Tuning an antibody Fv against a protein adenylyltransferase

The target is a protein adenylyltransferase, or possibly one domain of it: MSVRIFIPKDRIADFCRRHHIRRLSVFGSALREDFREDSDVDILVEFEPGHAPGLLKFARMERELAQLLGGRKVDLRTPEDLSRYFREEVLKEAEVQYAQE

The starting binder is an antibody Fv: VH: EVQLVESGGGLVQPGGSLRLSCAASGFSFGKILMNWVRQAPGKGLEWVGEISFHLFNYTTHYAESVKGRFTISRDDSKNSLYLQMNSLKTEDTAVYYCARLRPLIYSDGDEYSNEAPWGQGTTVTVSS VL: DIVMTQTPLSLSVTPGQPASISCKSSQSLVESSGYSRLNWVLQKPGQSPQRLIYEVSNRDFGVPDRFSGSGSGTDFTLKISRVEAEDVGVYYCMQKRGPPTFGQGTKLEIK

Folding the sequences together gives this model.
């Protein structure tokens, strides 16, 4: 699958380093042909151990990512947020945009 | 402030029915997978079931002990979660909690937000 | 169903001393993605349960660093390096690899 929106890789990498994110991926409709200009972008993030943010900071990250993606609404998720019935499939199919070595 | 408030518990005879409600406030309820968990008197916690949200087509799953008798539903426009309990048995006697299992997102304050909030519970007693 | 077995079921600890709670699962909690789906939940006296640790070792935001989780596969441990009066309550391990199930609970009390 391929991502159907522009992803500013260098700015995304900078965002992830600033927020202690070890992996950031796109999933959901942004990988499919039915993706629309008004569709939300589903983003999956995994944090460095011990760096999980509080709710207020997480909401700010969601808004910051939306601005990096041209103002498009972002639904920011962690693996814990995914239904266990779909979580493994989502993790396999997600397109990694940033990963720490 | 973030709240989950259960209601609808009461005394019912075996074979009877009850509908429990969970009112949510202070967060974006419609983006959250929700659970029902129960605790029989003097016992530990037992998961009852879950309902997903729009991303996963509102699919539901149940513990084997309640499958076929209990139905979970939600109304995102009212920020409400429901548990319809039919064919109640004495072993269904418990405090019932609605719960989520991930950090909440809400719009104000610096308050700690990674806790999975649980409601205060509502008591169901199934007895003759 | 995955059975979760906690030991001990009760602890009585002098303030300032360490505590350790064991949790064993009847099946591996490791998904093919590499995640282990083991959480710890605390129910303080007269309160509803609240999550303490997720995915084995990750403290929820605001949880004191005297709490730590560890383990792999089927064997998991919650440690409190220095127990304080506010730590009293019942601790449950919970798995989310399959339909969620809880351990029996470990009641922590202060001597």

The site spans the target's helices, strands and loops. It includes a mixed stretch from D75 to V90, a nonpolar group made of L55, F58 and A59, and charged residues such as R22 and D40. Numbering runs sequentially along each chain and follows no antibody scheme.

Every structure and outcome here is a computed view of the interface, and none is a lab measurement. Each candidate is made from the best design so far, called the reference, and compared with it. The first reference is the starting Fv, which has no reliable placement on the target.

1. If we introduce light-chain P100Y, should we expect the binder to improve? No, expect a decline. The change swaps a rigid CDR-L3 proline for a large aromatic residue. Neither version is placed with confidence, so contacts cannot explain the result, and proline stays.

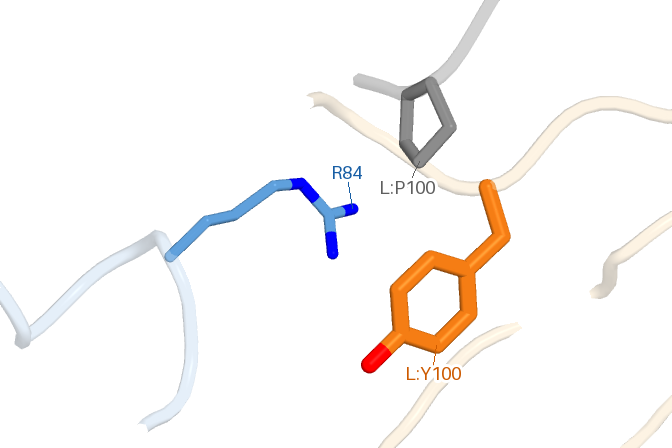
Light-chain P100Y beside target R84, with the old side chain gray, the new one orange and the target blue. Throughout, dashed lines are the polar contacts of just the one model drawn; a bond that most other predictions lack is treated as absent in the text.

2. Does heavy-chain N114R reduce predicted affinity? No, it leaves it about as is. A long, positive side chain replaces a small, neutral one in CDR-H3, but the binding mode remains unresolved. The reference is unchanged.

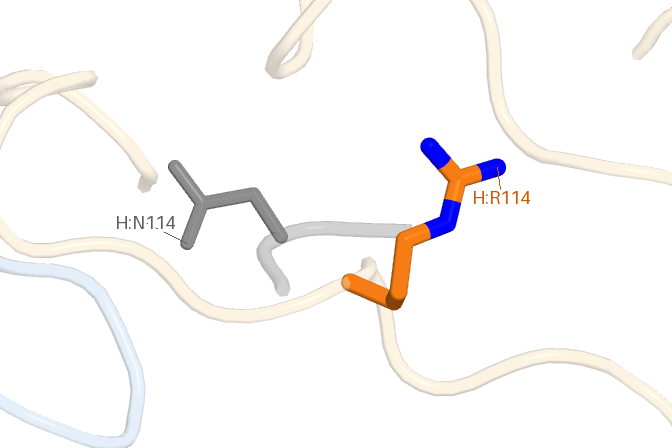
Heavy-chain N114R, with the old binder laid onto the new pose and no target residue near enough to draw.

3. Relative to the reference, is heavy-chain Y106I expected to raise or lower binding? Neither, most likely. Trading this CDR-H3 aromatic ring for a branched aliphatic group still gives no trustworthy contacts to read, and tyrosine is kept.

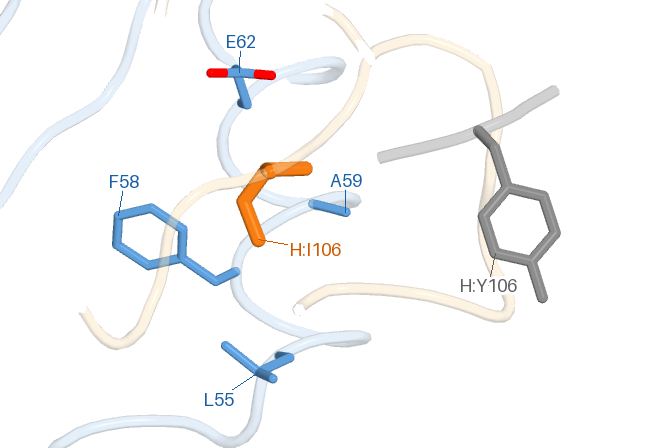
Heavy-chain Y106I with target L55, F58, A59 and E62, the old binder laid onto the new pose.

4. Which direction does predicted binding move with heavy-chain R102G? Upward. The Fv now takes a defined pose, with this CDR-H3 glycine grazing target E80 and D81. Arginine might seem a natural partner for those acids, so the likely benefit is less bulk or a freer backbone. This candidate becomes the reference.

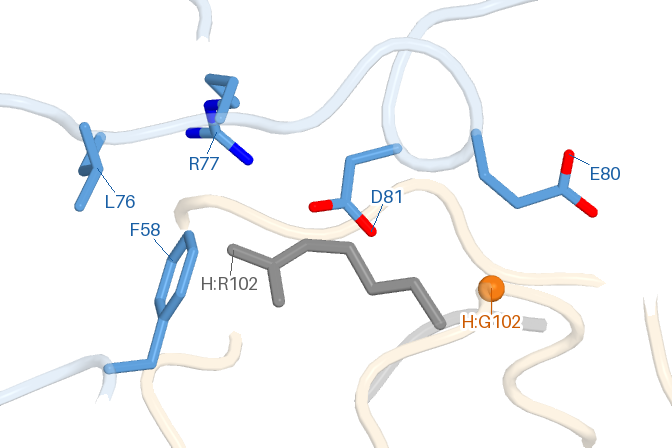
Heavy-chain R102G with target F58, L76, R77, E80 and D81.

5. Is light-chain P100I predicted to bind worse than the reference? No, they are comparable. Proline and isoleucine both just brush target R84. Elsewhere, heavy-chain E111 gains a salt bridge to target R60 and heavy-chain K31 moves clear of target K73, while light-chain E31 comes near the similarly charged target E88. These shifts may offset one another, and the change is not kept.

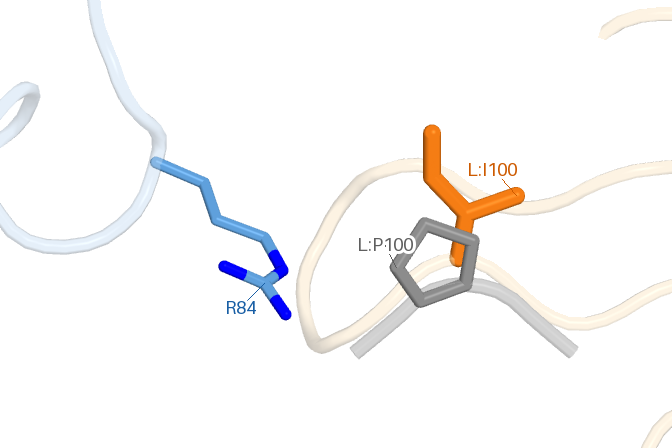
Light-chain P100I beside target R84.

6. Does light-chain G98N compromise modelled binding? Yes, it does. The glycine's backbone hydrogen-bonds to target R84, whereas with asparagine the pose becomes uncertain. CDR-L3 may need glycine's small size or flexibility to present that backbone, so G98 stays.

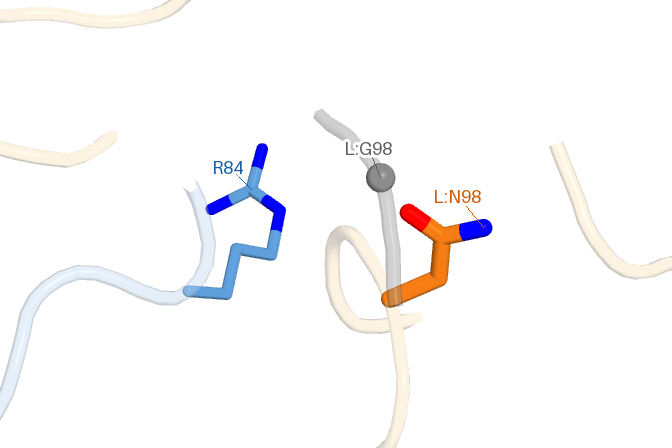
Light-chain G98N beside target R84.

7. If we introduce heavy-chain K31Y, should we expect an improvement? No, expect a steep decline. This CDR-H1 lysine forms a salt bridge with target E62, rests against D75 and R77, and makes a backbone hydrogen bond to R77. With tyrosine, the Fv has no dependable placement. The positive charge seems valuable even with target K73 nearby, and lysine is retained.

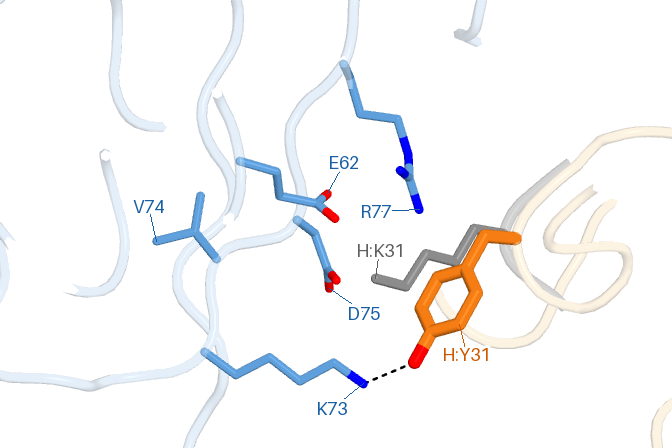
Heavy-chain K31Y with target E62, K73, V74, D75 and R77.

8. Does light-chain E31Y reduce predicted affinity? Yes, it reduces it. The CDR-L1 glutamate pairs with target R87, a salt bridge that neutral tyrosine cannot make, and the candidate's pose is unresolved. That charge pair probably helps position the light chain, so the reference keeps it.

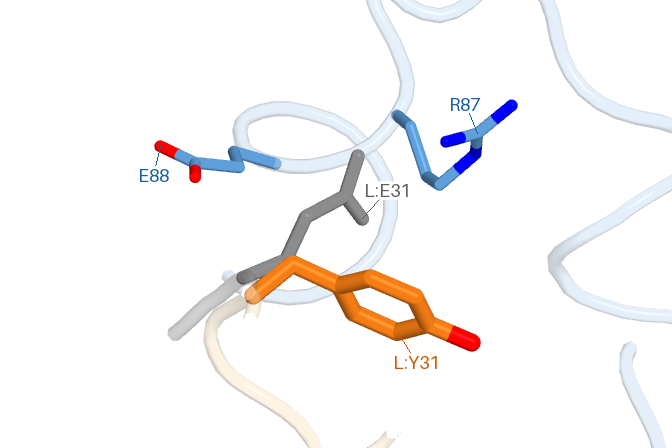
Light-chain E31Y with target R87 and E88, the candidate laid onto the earlier design's pose.

9. Is heavy-chain I105F expected to raise or lower binding? Neither; it likely stays level. In CDR-H3, isoleucine touches target A52 and shares a backbone-to-backbone hydrogen bond with G54. Phenylalanine instead lies against target G54 and L55, while heavy-chain L104 loses contact with target F58. This looks like an even trade, and isoleucine stays.

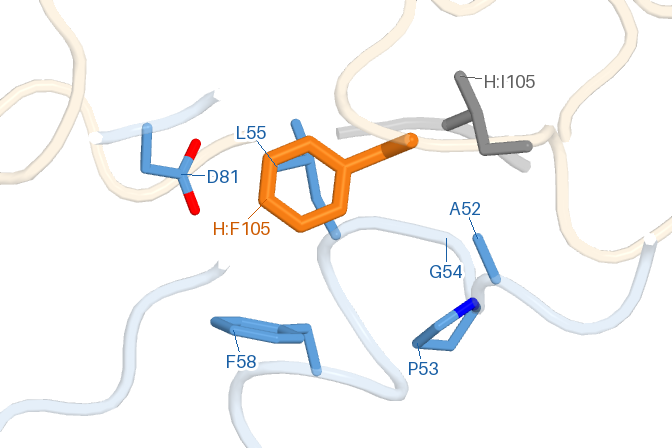
Heavy-chain I105F with target A52, P53, G54, L55, F58 and D81.

10. Which way does computed binding move with heavy-chain L33F? Sharply upward. The CDR-H1 leucine contacts only target S83, whereas phenylalanine reaches L82, S83 and F86, suggesting that the broad ring fills this largely nonpolar surface better. The pose also shifts. Heavy-chain W47 and E50 settle against target Y85, and E50 exchanges its salt bridge with target R84 for a hydrogen bond to S83. Some packing is lost, including heavy-chain F56 against target L82, but this candidate becomes the reference.

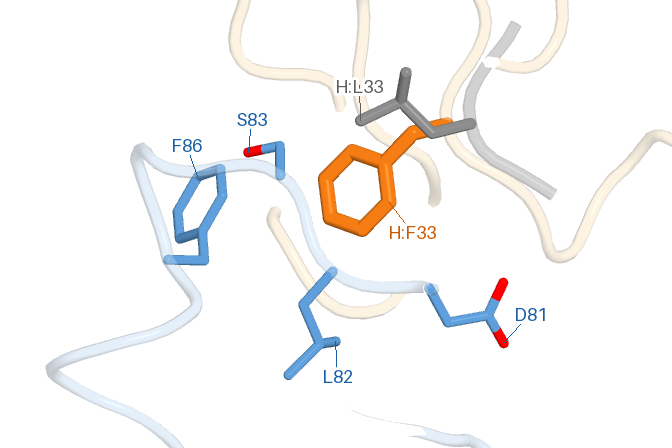
Heavy-chain L33F with target D81, L82, S83 and F86.

11. Is light-chain Y35T a worse binder in the prediction? No, the two are comparable. The CDR-L1 tyrosine leans on target R22 and hydrogen-bonds to it, while the shorter threonine makes no consistent contact. A new hydrogen bond from light-chain S32 to target E88 may compensate, or the R22 contact may simply matter little. The reference stands.

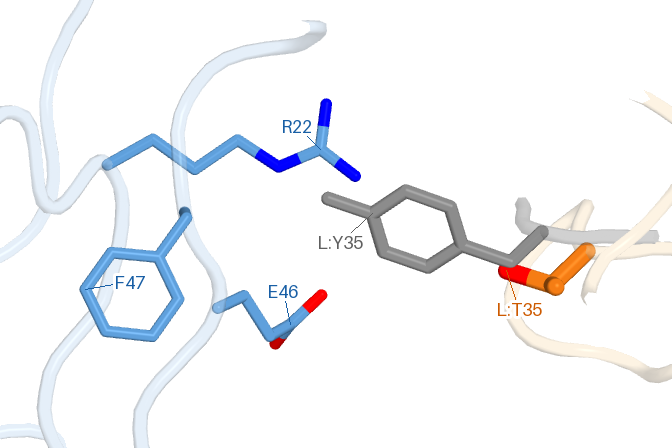
Light-chain Y35T with target R22, E46 and F47.

12. Does heavy-chain K31N compromise predicted binding? Yes, severely. In the current pose, lysine forms salt bridges with target D40 and D75. Asparagine keeps the backbone hydrogen bond to target R77 but loses those bridges and the packing against D75. Since a large and a small neutral replacement both fare badly, a positive charge on a long side chain is probably what counts. K31 stays.

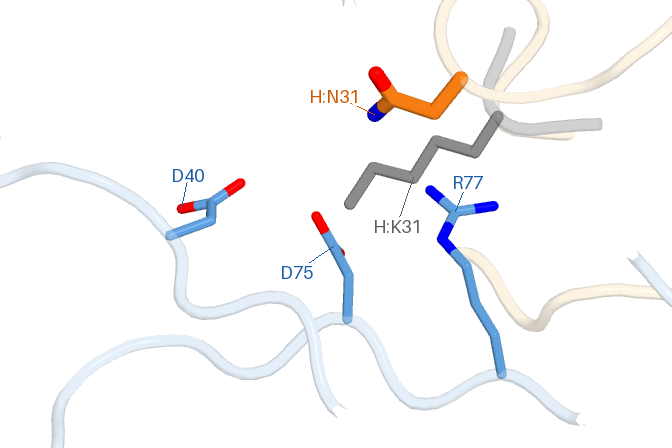
Heavy-chain K31N with target D40, D75 and R77.

13. Should we expect heavy-chain L55V to improve the binder? No, expect a decline. This CDR-H2 leucine only skims target F27 and D42, and valine makes similarly faint contact with those and G28. The contacts do not explain the drop, though valine's shorter, beta-branched shape may suit the loop less well. Leucine is kept.

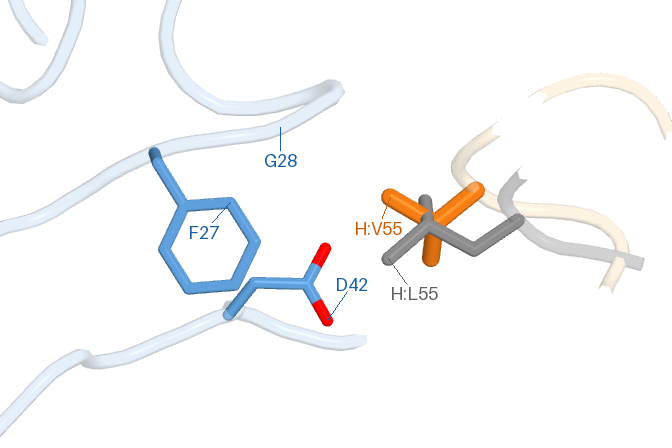
Heavy-chain L55V with target F27, G28 and D42.

14. Does light-chain R37Y reduce modelled affinity? No, it leaves it about the same. The CDR-L1 arginine forms a salt bridge with target E80 but also sits near the positive R87. Tyrosine gives up both the attraction and the repulsion, keeps contact with target P79 and R87, and rests against E80. Nearby, light-chain Y35 loses its hydrogen bond to target R22 as light-chain S33 gains a backbone one. The effects plausibly cancel, and arginine stays.

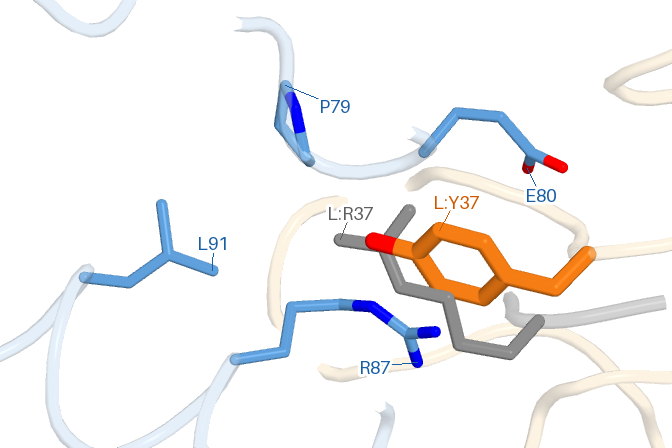
Light-chain R37Y with target P79, E80, R87 and L91.

15. Is light-chain K96W expected to raise or lower binding? Lower it, most likely by a wide margin. This CDR-L3 lysine holds target E80 through a salt bridge and a hydrogen bond to its backbone, and also makes a backbone hydrogen bond to R87. With tryptophan, the complex is no longer confidently modelled. Lost charge and added bulk could both contribute, and the change is dropped.

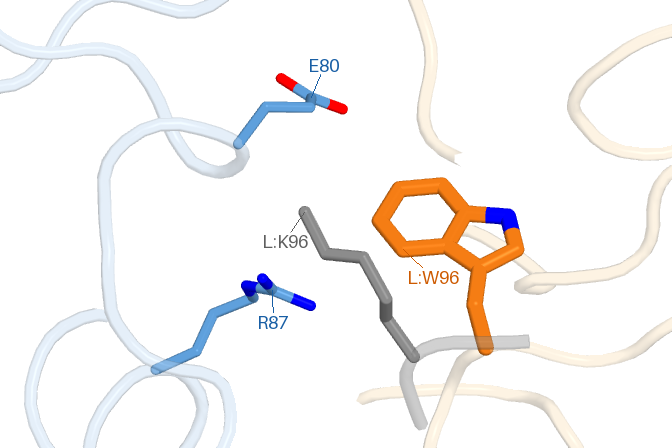
Light-chain K96W with target E80 and R87.

16. Which direction does predicted binding move with heavy-chain P103R? Strongly upward. Proline simply rests against target D81, whereas arginine makes a backbone hydrogen bond to D81 and lies against target F58. Heavy-chain I105 also gains contact with target R77, though heavy-chain Y112 loses target L56. No salt bridge appears for the arginine, so the gain probably comes from its reach and from freeing the CDR-H3 backbone of proline's ring. This candidate becomes the reference.

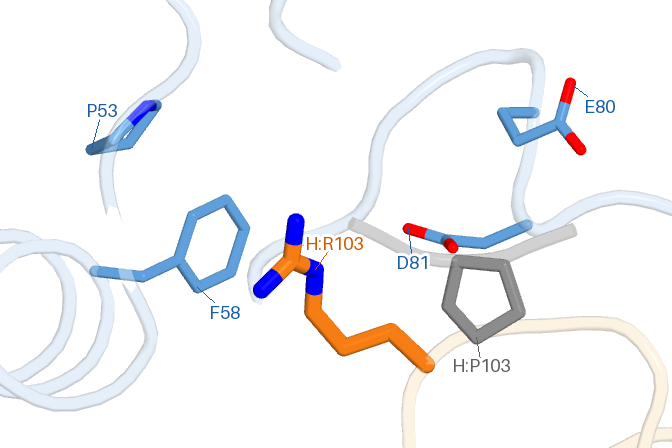
Heavy-chain P103R with target P53, F58, E80 and D81.

17. Is heavy-chain F53D predicted to bind worse than the reference? Yes, far worse. The CDR-H2 phenylalanine lies against target R77, and aspartate replaces that contact with a salt bridge. The pose shifts, however, and heavy-chain K31 leaves target D40 and D75 for E62. The new charge pairs apparently cannot repay the loss of the ring's packing and the previous arrangement. Phenylalanine stays.

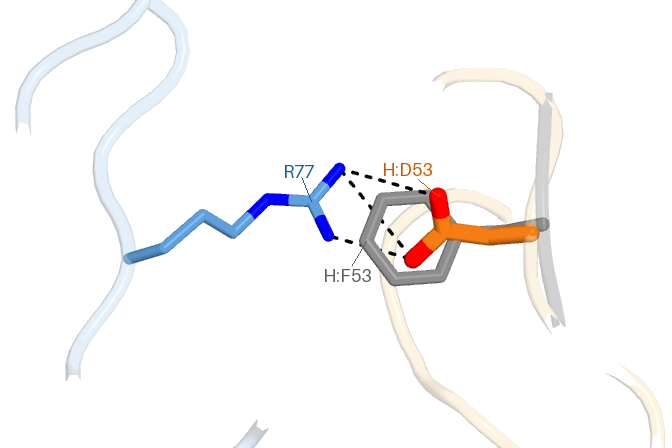
Heavy-chain F53D beside target R77, with the old binder laid onto the new pose.

The best design overall carries heavy-chain L33F/R102G/P103R with an unchanged light chain. It has a confidently modelled interface and is predicted to bind far better than the start.

Its sequence is: VH: EVQLVESGGGLVQPGGSLRLSCAASGFSFGKIFMNWVRQAPGKGLEWVGEISFHLFNYTTHYAESVKGRFTISRDDSKNSLYLQMNSLKTEDTAVYYCARLGRLIYSDGDEYSNEAPWGQGTTVTVSS VL: DIVMTQTPLSLSVTPGQPASISCKSSQSLVESSGYSRLNWVLQKPGQSPQRLIYEVSNRDFGVPDRFSGSGSGTDFTLKISRVEAEDVGVYYCMQKRGPPTFGQGTKLEIK

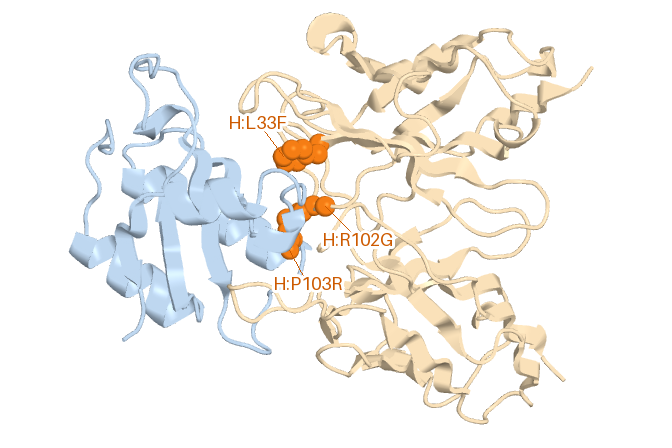
The whole final complex, with the target pale blue, the binder pale orange and side chains that differ from the start as orange spheres.

So what does this target want from a binder? The predictions favor aromatic packing from the heavy chain, with F33 against target L82, S83 and F86, and F53 against target R77. Heavy-chain W47, F56 and H61 add cover around target Y85 and F86, though no candidate tests them. In CDR-H3, the favored pairing is a tiny glycine at 102 and a long arginine at 103, which reaches target F58 and makes a backbone hydrogen bond to D81.

The predictions also favor well-placed charges: heavy-chain K31 for target D40 and D75, light-chain K96 for target E80, and light-chain E31 for target R87. There is more latitude at heavy-chain 105 and light-chain 35 and 37, where the replacements tried make little predicted difference.

The changes to avoid, by these predictions, are neutralizing those charged anchors, enlarging light-chain G98 and shortening heavy-chain L55. Tyrosine at light-chain 100 is also disfavored in the starting design, although isoleucine is tolerated in a later one. Finally, a nearby opposite charge is not enough reason to choose a charged residue: the predictions prefer glycine to arginine at heavy-chain 102, beside target E80 and D81, and phenylalanine to aspartate at heavy-chain 53, beside target R77.